Substitutions in a Minibinder Against a Putative Streptomyces Regulatory Protein

A surface that is partly hydrocarbon and partly exposed backbone sets a binder two tasks. Nonpolar side chains must be covered without crowding, and backbone groups that lose their water need new hydrogen-bond partners. The site considered here, on a putative regulatory protein from Streptomyces, combined helices rich in leucine and alanine with a neighboring loop. The binder was a helical protein of 91 residues.

Target sequence, possibly a single domain of the protein: MGGQVGWPFLTPHARVLAAIARTPDARIRDIAFACQITERTAHTVVSDLERAGFLTRKRVGRRNHYVLHPERGRCHPAEVRLSVPALLVLLTG

Starting binder: MSEEELERYIRALEKLARIAEKTDDPNMQALFWLLIRMLREYGFSEEEWAEIEAAAEPEAESEREFLKRYFAAIARMFRRKLRRLRRRAAQ

Modelled complex:
Amino acid sequence: MGGQVGWPFLTPHARVLAAIARTPDARIRDIAFACQITERTAHTVVSDLERAGFLTRKRVGRRNHYVLHPERGRCHPAEVRLSVPALLVLLTG
Amino acid sequence: MSEEELERYIRALEKLARIAEKTDDPNMQALFWLLIRMLREYGFSEEEWAEIEAAAEPEAESEREFLKRYFAAIARMFRRKLRRLRRRAAQ
């Protein structure tokens, strides 16, 4: 059994990160809709990604603007909620 | 890693090399670099990664070319692993 439990299923963290990459000015509501998760879950996932270093945000008017930091995010297995198969599916689709 | 998993990774990485060559969007390029970093940390030994970096040689004039080269080199390394797996199974 490979360690790739999530190959057919994308994690919320991967979906949110991809949604933000496509629309860096997205509102939490927009992220939640695109990722088919609740706004509460979207808030949590964005905070997890920010805490892990994968993104930062600035407020611009009434919206956040997100910047991705691929070099800063912690990819350690215990701390990372992203998976290689999930990103492969998202980025090749 | 099974033969089927290696084949899936190879196909995906070869497709990513083609996509990366055609993609200027900085946010998408950031995700491509994140994937490469994750593969480095979890998929290959130091020795294997040194070979990947040598094949990707950094004389590229653009980020698209760097990303294309990395994905192609990683795919070639997985092909090497697949060939070794098949040789052992055939013995």

Nothing was tested at the bench, and all structures and binding outcomes came from computation.

The starting binder met the target through its first two helices and the loop after them. Each design was made from the running best and compared with it, and substitutions were carried forward only when predicted binding improved.

Design 1. E5H replaced Glu5, a residue in the binder's first helix with no steady target contact. Our model estimated that the substitution left binding about the same. His5 found no steady partner either, and binder Trp33 lost its contact with target Pro70. Removing a negative charge away from the interface apparently mattered little, and the starting binder remained the running best.

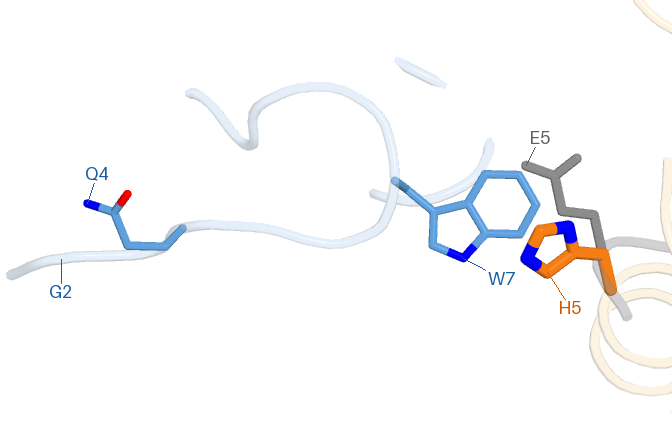
E5H near target Gly2, Gln4 and Trp7, with the old side chain in gray, the new one in orange and target residues in blue. Only one of the repeated predictions is pictured each time, with dashes for its possible hydrogen bonds; the discussion ignores those that don't recur across predictions.

Design 2. E41Y altered the end of the binder's second helix, where Glu41 only grazed target Cys75. The binder bearing it was predicted to engage the target more tightly than the running best did. Tyr41 lay against target Val80, as binder Met38 now did in place of Leu82, and binder Arg37 gained a hydrogen bond to the backbone of target Arg72. An aromatic ring probably covered the nonpolar parts of this loop better than a carboxylate could. E41Y was carried forward.

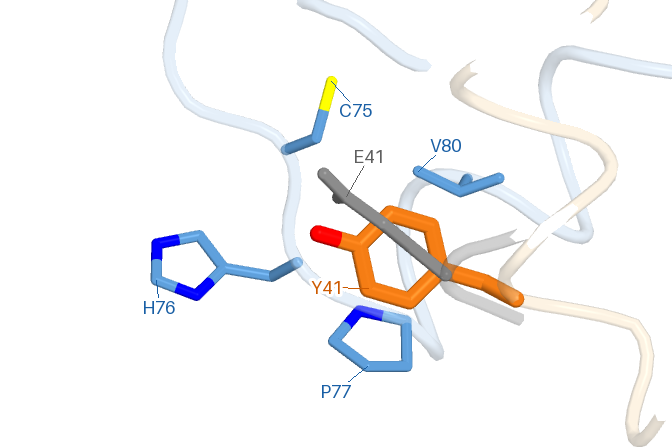
E41Y with target Cys75, His76, Pro77 and Val80.

Design 3. L13F+N27W enlarged two binder residues: Leu13, which brushed target Leu88, and Asn27, which rested against target Ala21 and Pro24. The predicted verdict was a large loss. The model could no longer place the binder with confidence, so no new contacts could be assigned. Either ring may have been too bulky for its position, and both substitutions were discarded.

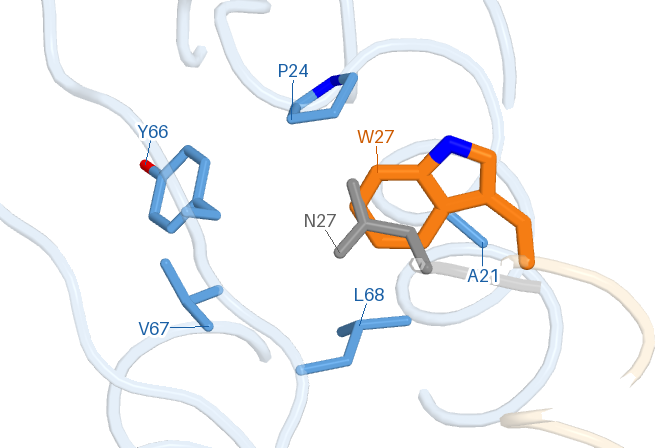
N27W with target Ala21, Pro24, Tyr66, Val67 and Leu68.

Design 4. W33V+F66R changed binder Trp33, which lay on target Pro70, and Phe66, a fourth-helix residue with no steady target contact. The computed binding outcome, relative to the running best, was a gain. Val33 kept the proline contact, while Arg66 stayed clear of the target. Binder Asn27 shifted from target Pro24 to Leu68, and binder Tyr41 reached target His76. A compact side chain seemed sufficient for Pro70, but the gain could not be assigned to either substitution. Both were kept.

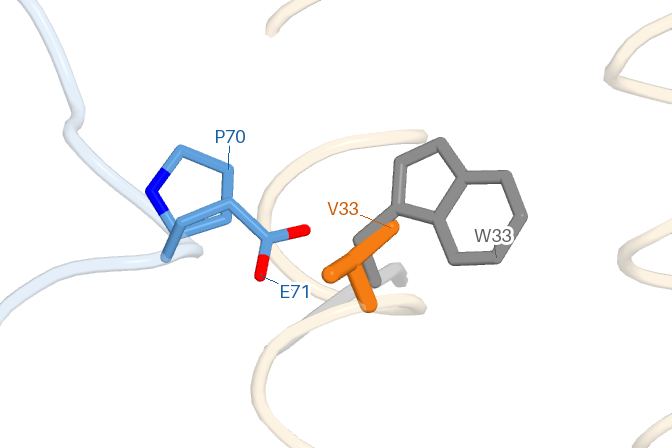
W33V with target Pro70 and Glu71.

Design 5. Y41E restored glutamate where binder Tyr41 now lay along target Cys75, His76 and Pro77. According to the prediction, this variant bound far worse than the running best. Glu41 made only a glancing contact with Cys75, and binder Arg37 lost both its contact with that cysteine and its hydrogen bond to the backbone of target Arg72. The ring therefore appeared to cover the loop and also to help seat the nearby arginine. Tyr41 stayed.

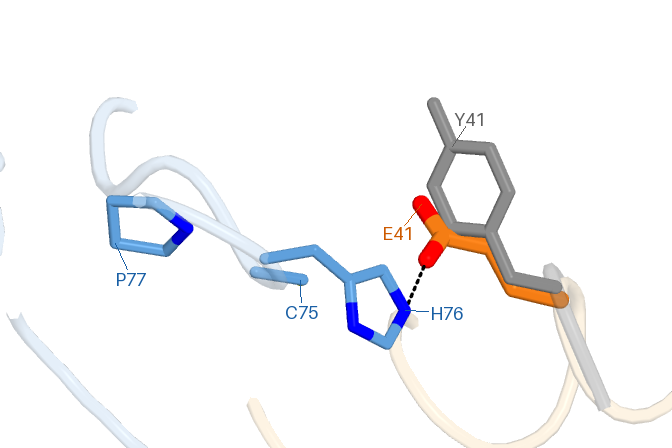
Y41E with target Cys75, His76 and Pro77.

Design 6. N27M+M38Y changed both ends of the binder's second helix. Asn27 had touched target Ala21 and Leu68, and Met38 had nestled among target Cys75, Leu82 and Val84. Our model estimated that the pair greatly diminished binding, and it gave no reliable placement. Methionine at 27 lacked the hydrogen-bonding amide, and a rigid ring at 38 may not have fitted where a flexible chain had. The two effects could not be separated, and neither substitution was kept.

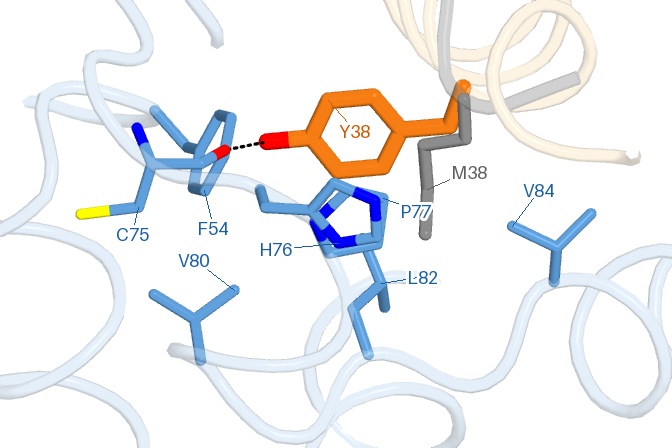
M38Y with target Phe54, Cys75, His76, Pro77, Val80, Leu82 and Val84.

Design 7. L16Q+F32I replaced two binder residues that shared target Leu91, with Leu16 also touching target Thr92. The resulting binder was expected to engage the target far less tightly than the running best, and its position on the target was uncertain. A polar glutamine and a smaller isoleucine plausibly left Leu91 poorly covered, although either might have accounted for the loss. The pair was dropped.

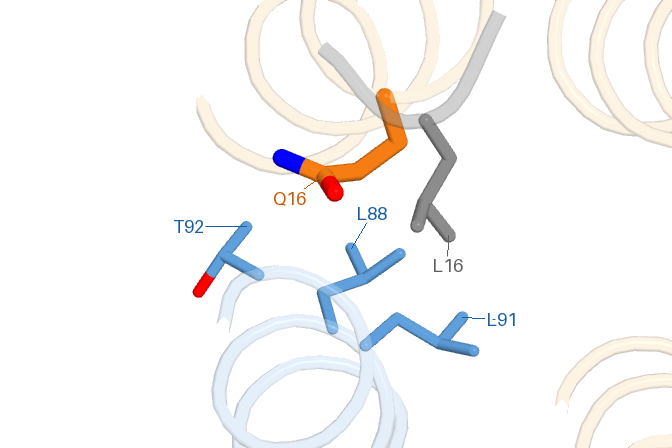
L16Q with target Leu88, Leu91 and Thr92.

Design 8. L31F put a ring in place of binder Leu31, which sat in a hollow formed by target Leu17, Ala18, Ala21, Leu68 and Leu91. The model's verdict was a large loss. Phe31 still occupied the hollow but exchanged Leu68 for Leu87. Binder Asn27 and Ala30 also lost target Leu68, and Asn27 no longer rested on Ala21. The broader side chain probably displaced this end of the helix, so nonpolar character alone was not enough. Leu31 was retained.

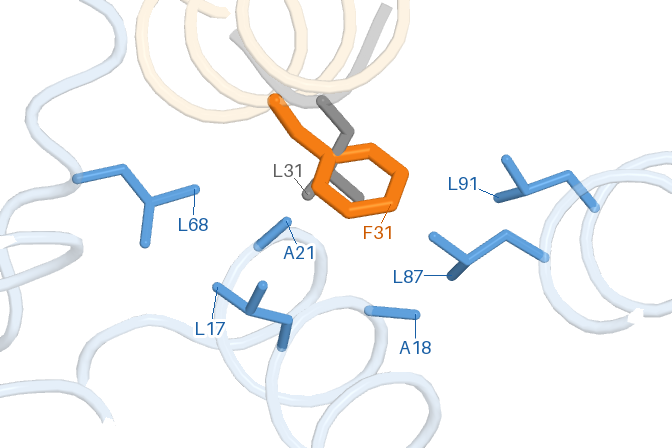
L31F with target Leu17, Ala18, Ala21, Leu68, Leu87 and Leu91.

Design 9. Y41T put a small polar residue where binder Tyr41 covered target Cys75, His76 and Pro77. Against the running best, the predicted binding outcome was a loss, though milder than with glutamate. Thr41 made no steady target contact, and binder Arg37 again let go of target Arg72 and Cys75. Because threonine is neutral, charge could not be the whole explanation at this position. The reach and flat face of tyrosine probably mattered, and it was retained.

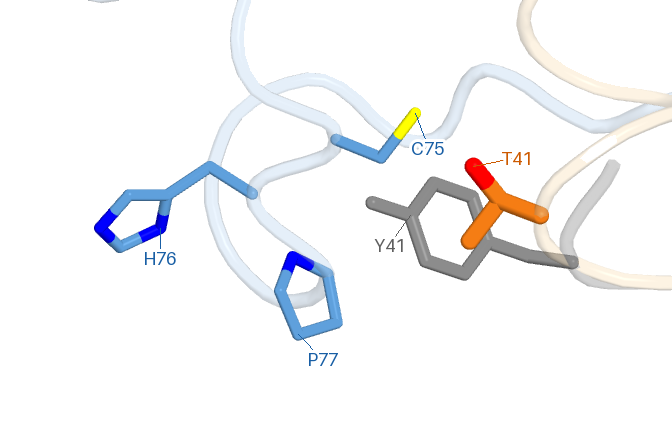
Y41T with target Cys75, His76 and Pro77.

Design 10. K15Q+L35Y replaced binder Lys15, which touched target Thr92 and hydrogen-bonded to its backbone, and binder Leu35, which lay among target Val84, Leu87 and Leu88. According to the prediction, the variant bound far worse than the running best. Yet Gln15 preserved the lysine's contacts, and Tyr35 added a contact with target Leu91 and a hydrogen bond to the backbone of Val84. Elsewhere the binder's Asn27, Arg37 and Met38 lost contacts with target Leu68, Cys75 and Leu82, respectively. The larger ring may have unsettled the helix, but its effect was not isolated. Both substitutions were rejected.

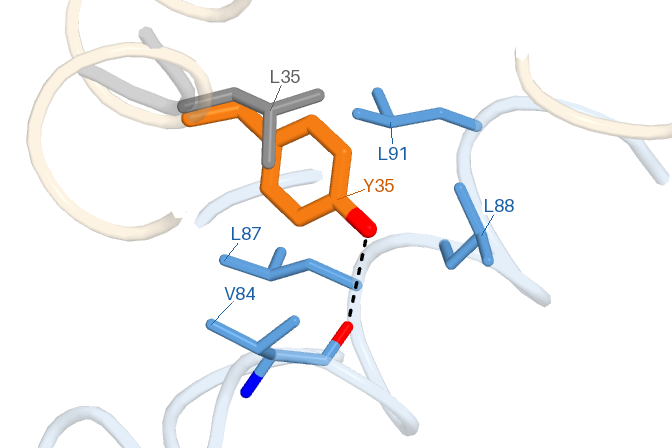
L35Y with target Val84, Leu87, Leu88 and Leu91.

Design 11. A12V enlarged Ala12, which faced target Leu88 from the binder's first helix. Our model estimated that it sharply diminished binding. Val12 still touched Leu88, and binder Ile19 reached target Thr92, while binder Asn27 and Tyr41 lost target Leu68 and His76, respectively. These modest shifts did not fully explain so large a loss. The space may have been tight, and valine, branched at its beta carbon, also favors helices less than alanine does. Ala12 stayed.

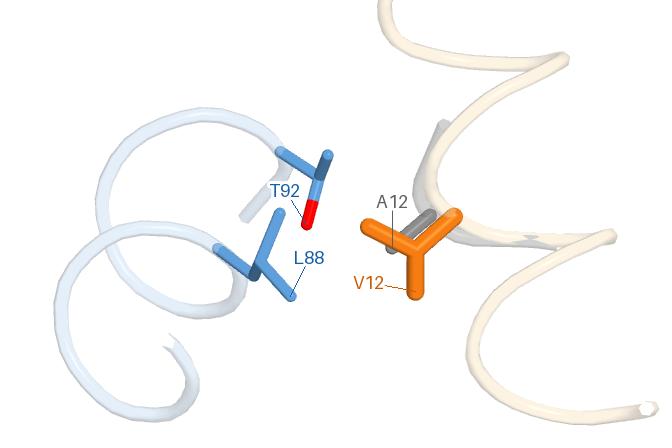
A12V with target Leu88 and Thr92.

Design 12. L31Y returned to binder Leu31 and its hollow among target Leu17, Ala18, Ala21, Leu68 and Leu91. The binder bearing it was predicted to engage the target far less tightly than the running best, and no dependable arrangement of the complex emerged. Tyrosine presumably repeated the crowding suspected for phenylalanine and added a hydroxyl that would be costly to bury among hydrocarbons. It was not kept.

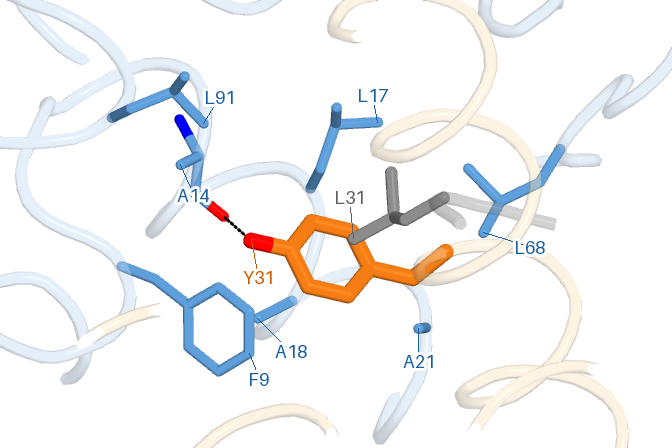
L31Y with target Phe9, Ala14, Leu17, Ala18, Ala21, Leu68 and Leu91.

Design 13. N27V+R37M made two polar binder residues nonpolar. Asn27 had touched target Ala21 and Leu68. Arg37 had hydrogen-bonded to the backbone of target Pro70, Arg72 and Gly73 while lying against Glu71 and Cys75. The computed verdict was a large loss, with the binder's placement unresolved. A guanidinium group can donate hydrogen bonds to several backbone carbonyls at once, which methionine cannot do. That offered a likely reason, though Val27 could also have contributed, and the pair was discarded.

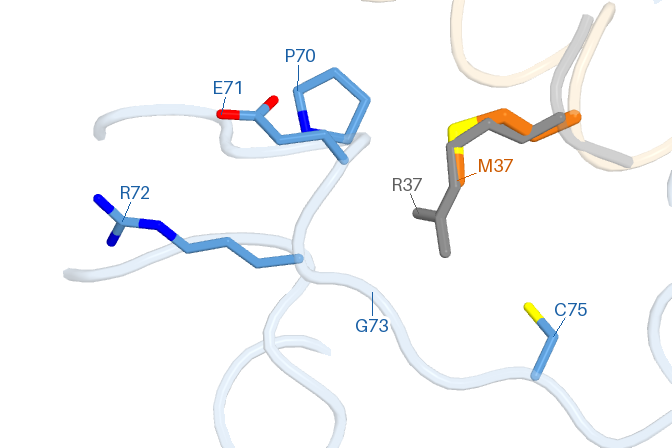
R37M with target Pro70, Glu71, Arg72, Gly73 and Cys75.

Design 14. M28E+L34I changed binder Met28, which skimmed target Ala21, Arg22 and Leu91, and binder Leu34, which rested on target Phe54. With the running best as the point of comparison, the predicted binding outcome was a gain. Glu28 made no steady target contact, while Ile34 kept Phe54 and added Pro70. Binder Arg37 gave up its hydrogen bond to target Arg72. Isoleucine's branching may have fitted the surface better, or glutamate may have suited a largely exposed position. Both substitutions were carried forward, with the credit undivided.

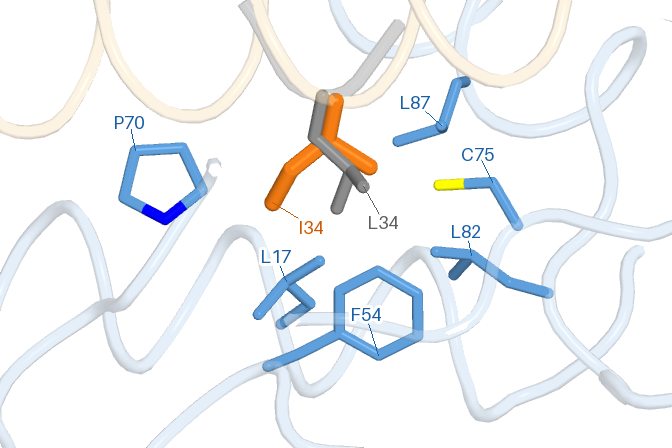
L34I with target Leu17, Phe54, Pro70, Cys75, Leu82 and Leu87.

Design 15. V33W+Y41E restored two starting residues, replacing binder Val33 on target Pro70 and binder Tyr41 on target Cys75, His76 and Pro77. According to the prediction, the variant bound far worse than the running best. Trp33 still touched Pro70, but Glu41 met only Val80, and binder Asn27 lost its hydrogen bond to the backbone of target Ala21. Since Y41E alone had been very damaging in design 5, it probably contributed here, while the role of Trp33 remained unclear. Neither was kept.

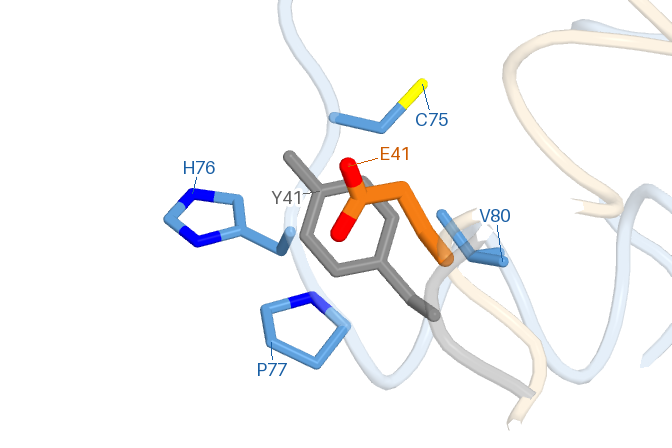
Y41E with target Cys75, His76, Pro77 and Val80.

Design 16. I34T replaced binder Ile34, which bridged target Phe54 and Pro70, with a residue that was also beta-branched but smaller and polar. Our model estimated that it greatly diminished binding. Thr34 kept Phe54 but not Pro70, and binder Asn27 lost target Leu68. Leucine had also missed Pro70 and had been tolerated, so the likelier cause was the loss of hydrocarbon bulk and the arrival of a hydroxyl in nonpolar surroundings. Ile34 stayed.

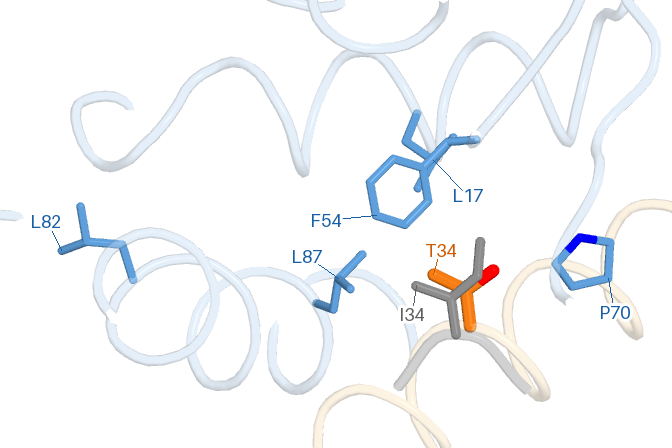
I34T with target Leu17, Phe54, Pro70, Leu82 and Leu87.

Design 17. N27R+L31R introduced two positive charges. Binder Asn27 had hydrogen-bonded to the backbone of target Ala21 and touched Ala21 and Leu68, while binder Leu31 contacted target Leu17, Ala18, Ala21 and Leu91. This binder was expected to engage the target far less tightly than the running best, and the model could not settle on its position. Burying a charge in the hollow was probably expensive, although Arg27 may have added to the cost. Both were rejected.

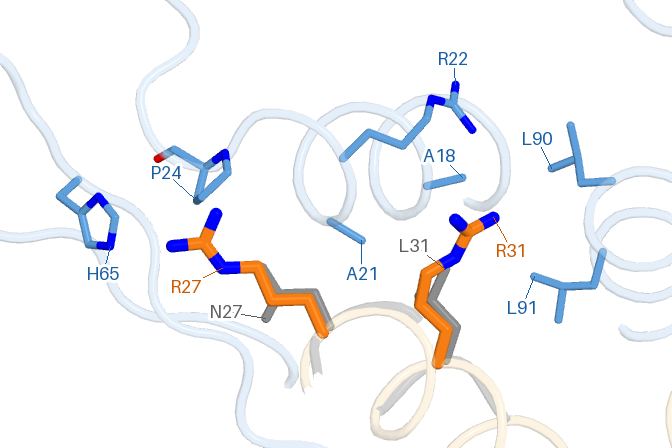
N27R+L31R, superimposed on the earlier design's pose, with target Ala18, Ala21, Arg22, Pro24, His65, Leu90 and Leu91.

Design 18. L13M+L31K replaced binder Leu13, at the fringe of target Leu88, and binder Leu31, set among target Leu17, Ala18, Ala21 and Leu91. The predicted verdict was a large loss. Met13 made fuller contact with Leu88, while Lys31 kept Ala18, Ala21 and Leu91 but lost Leu17. Binder Met38 also slipped from target Cys75 and Leu82 toward Val80. Lysine's charged tip probably suited the hollow poorly, although the methionine was not tested separately. The pair was dropped.

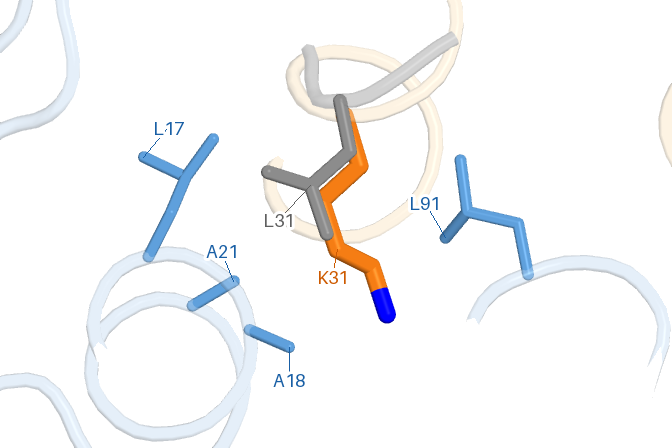
L31K with target Leu17, Ala18, Ala21 and Leu91.

The best binder overall was design 14, which carried M28E+W33V+L34I+E41Y+F66R. It was predicted to bind far better than the starting binder, and its interface was modelled with confidence.

Final binder: MSEEELERYIRALEKLARIAEKTDDPNEQALFVILIRMLRYYGFSEEEWAEIEAAAEPEAESERERLKRYFAAIARMFRRKLRRLRRRAAQ

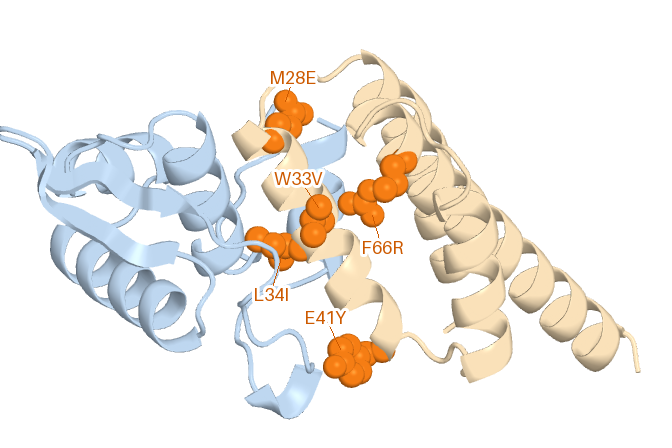
The whole final complex, with the target in pale blue, the binder in pale orange and the side chains that differ from the start as orange spheres.

For this target, the predictions favored a closely fitted nonpolar face on the binder's second helix, flanked by hydrogen bonds to the target backbone. Single substitutions gave the firmest evidence. They favored leucine over aromatic rings at binder position 31, in the hollow around target Leu17, Ala21 and Leu91. They also favored isoleucine over threonine at 34, against target Phe54 and Pro70; tyrosine over glutamate or threonine at 41, along target Cys75 to Pro77; and alanine over valine at 12, near target Leu88.

Paired substitutions gave more tentative support for keeping the binder's nonpolar Leu16, Phe32, Leu35 and Met38 against the target surface from Leu82 to Thr92, and valine sufficed at 33. They likewise supported binder Asn27 and Arg37 as hydrogen-bond partners for the backbone of target Ala21 and of Pro70 and Gly73, respectively. The changes to avoid, as the predictions had it, were added bulk at closely packed positions, polar or charged groups in the nonpolar center, and removal of the side chains that held the target's loop.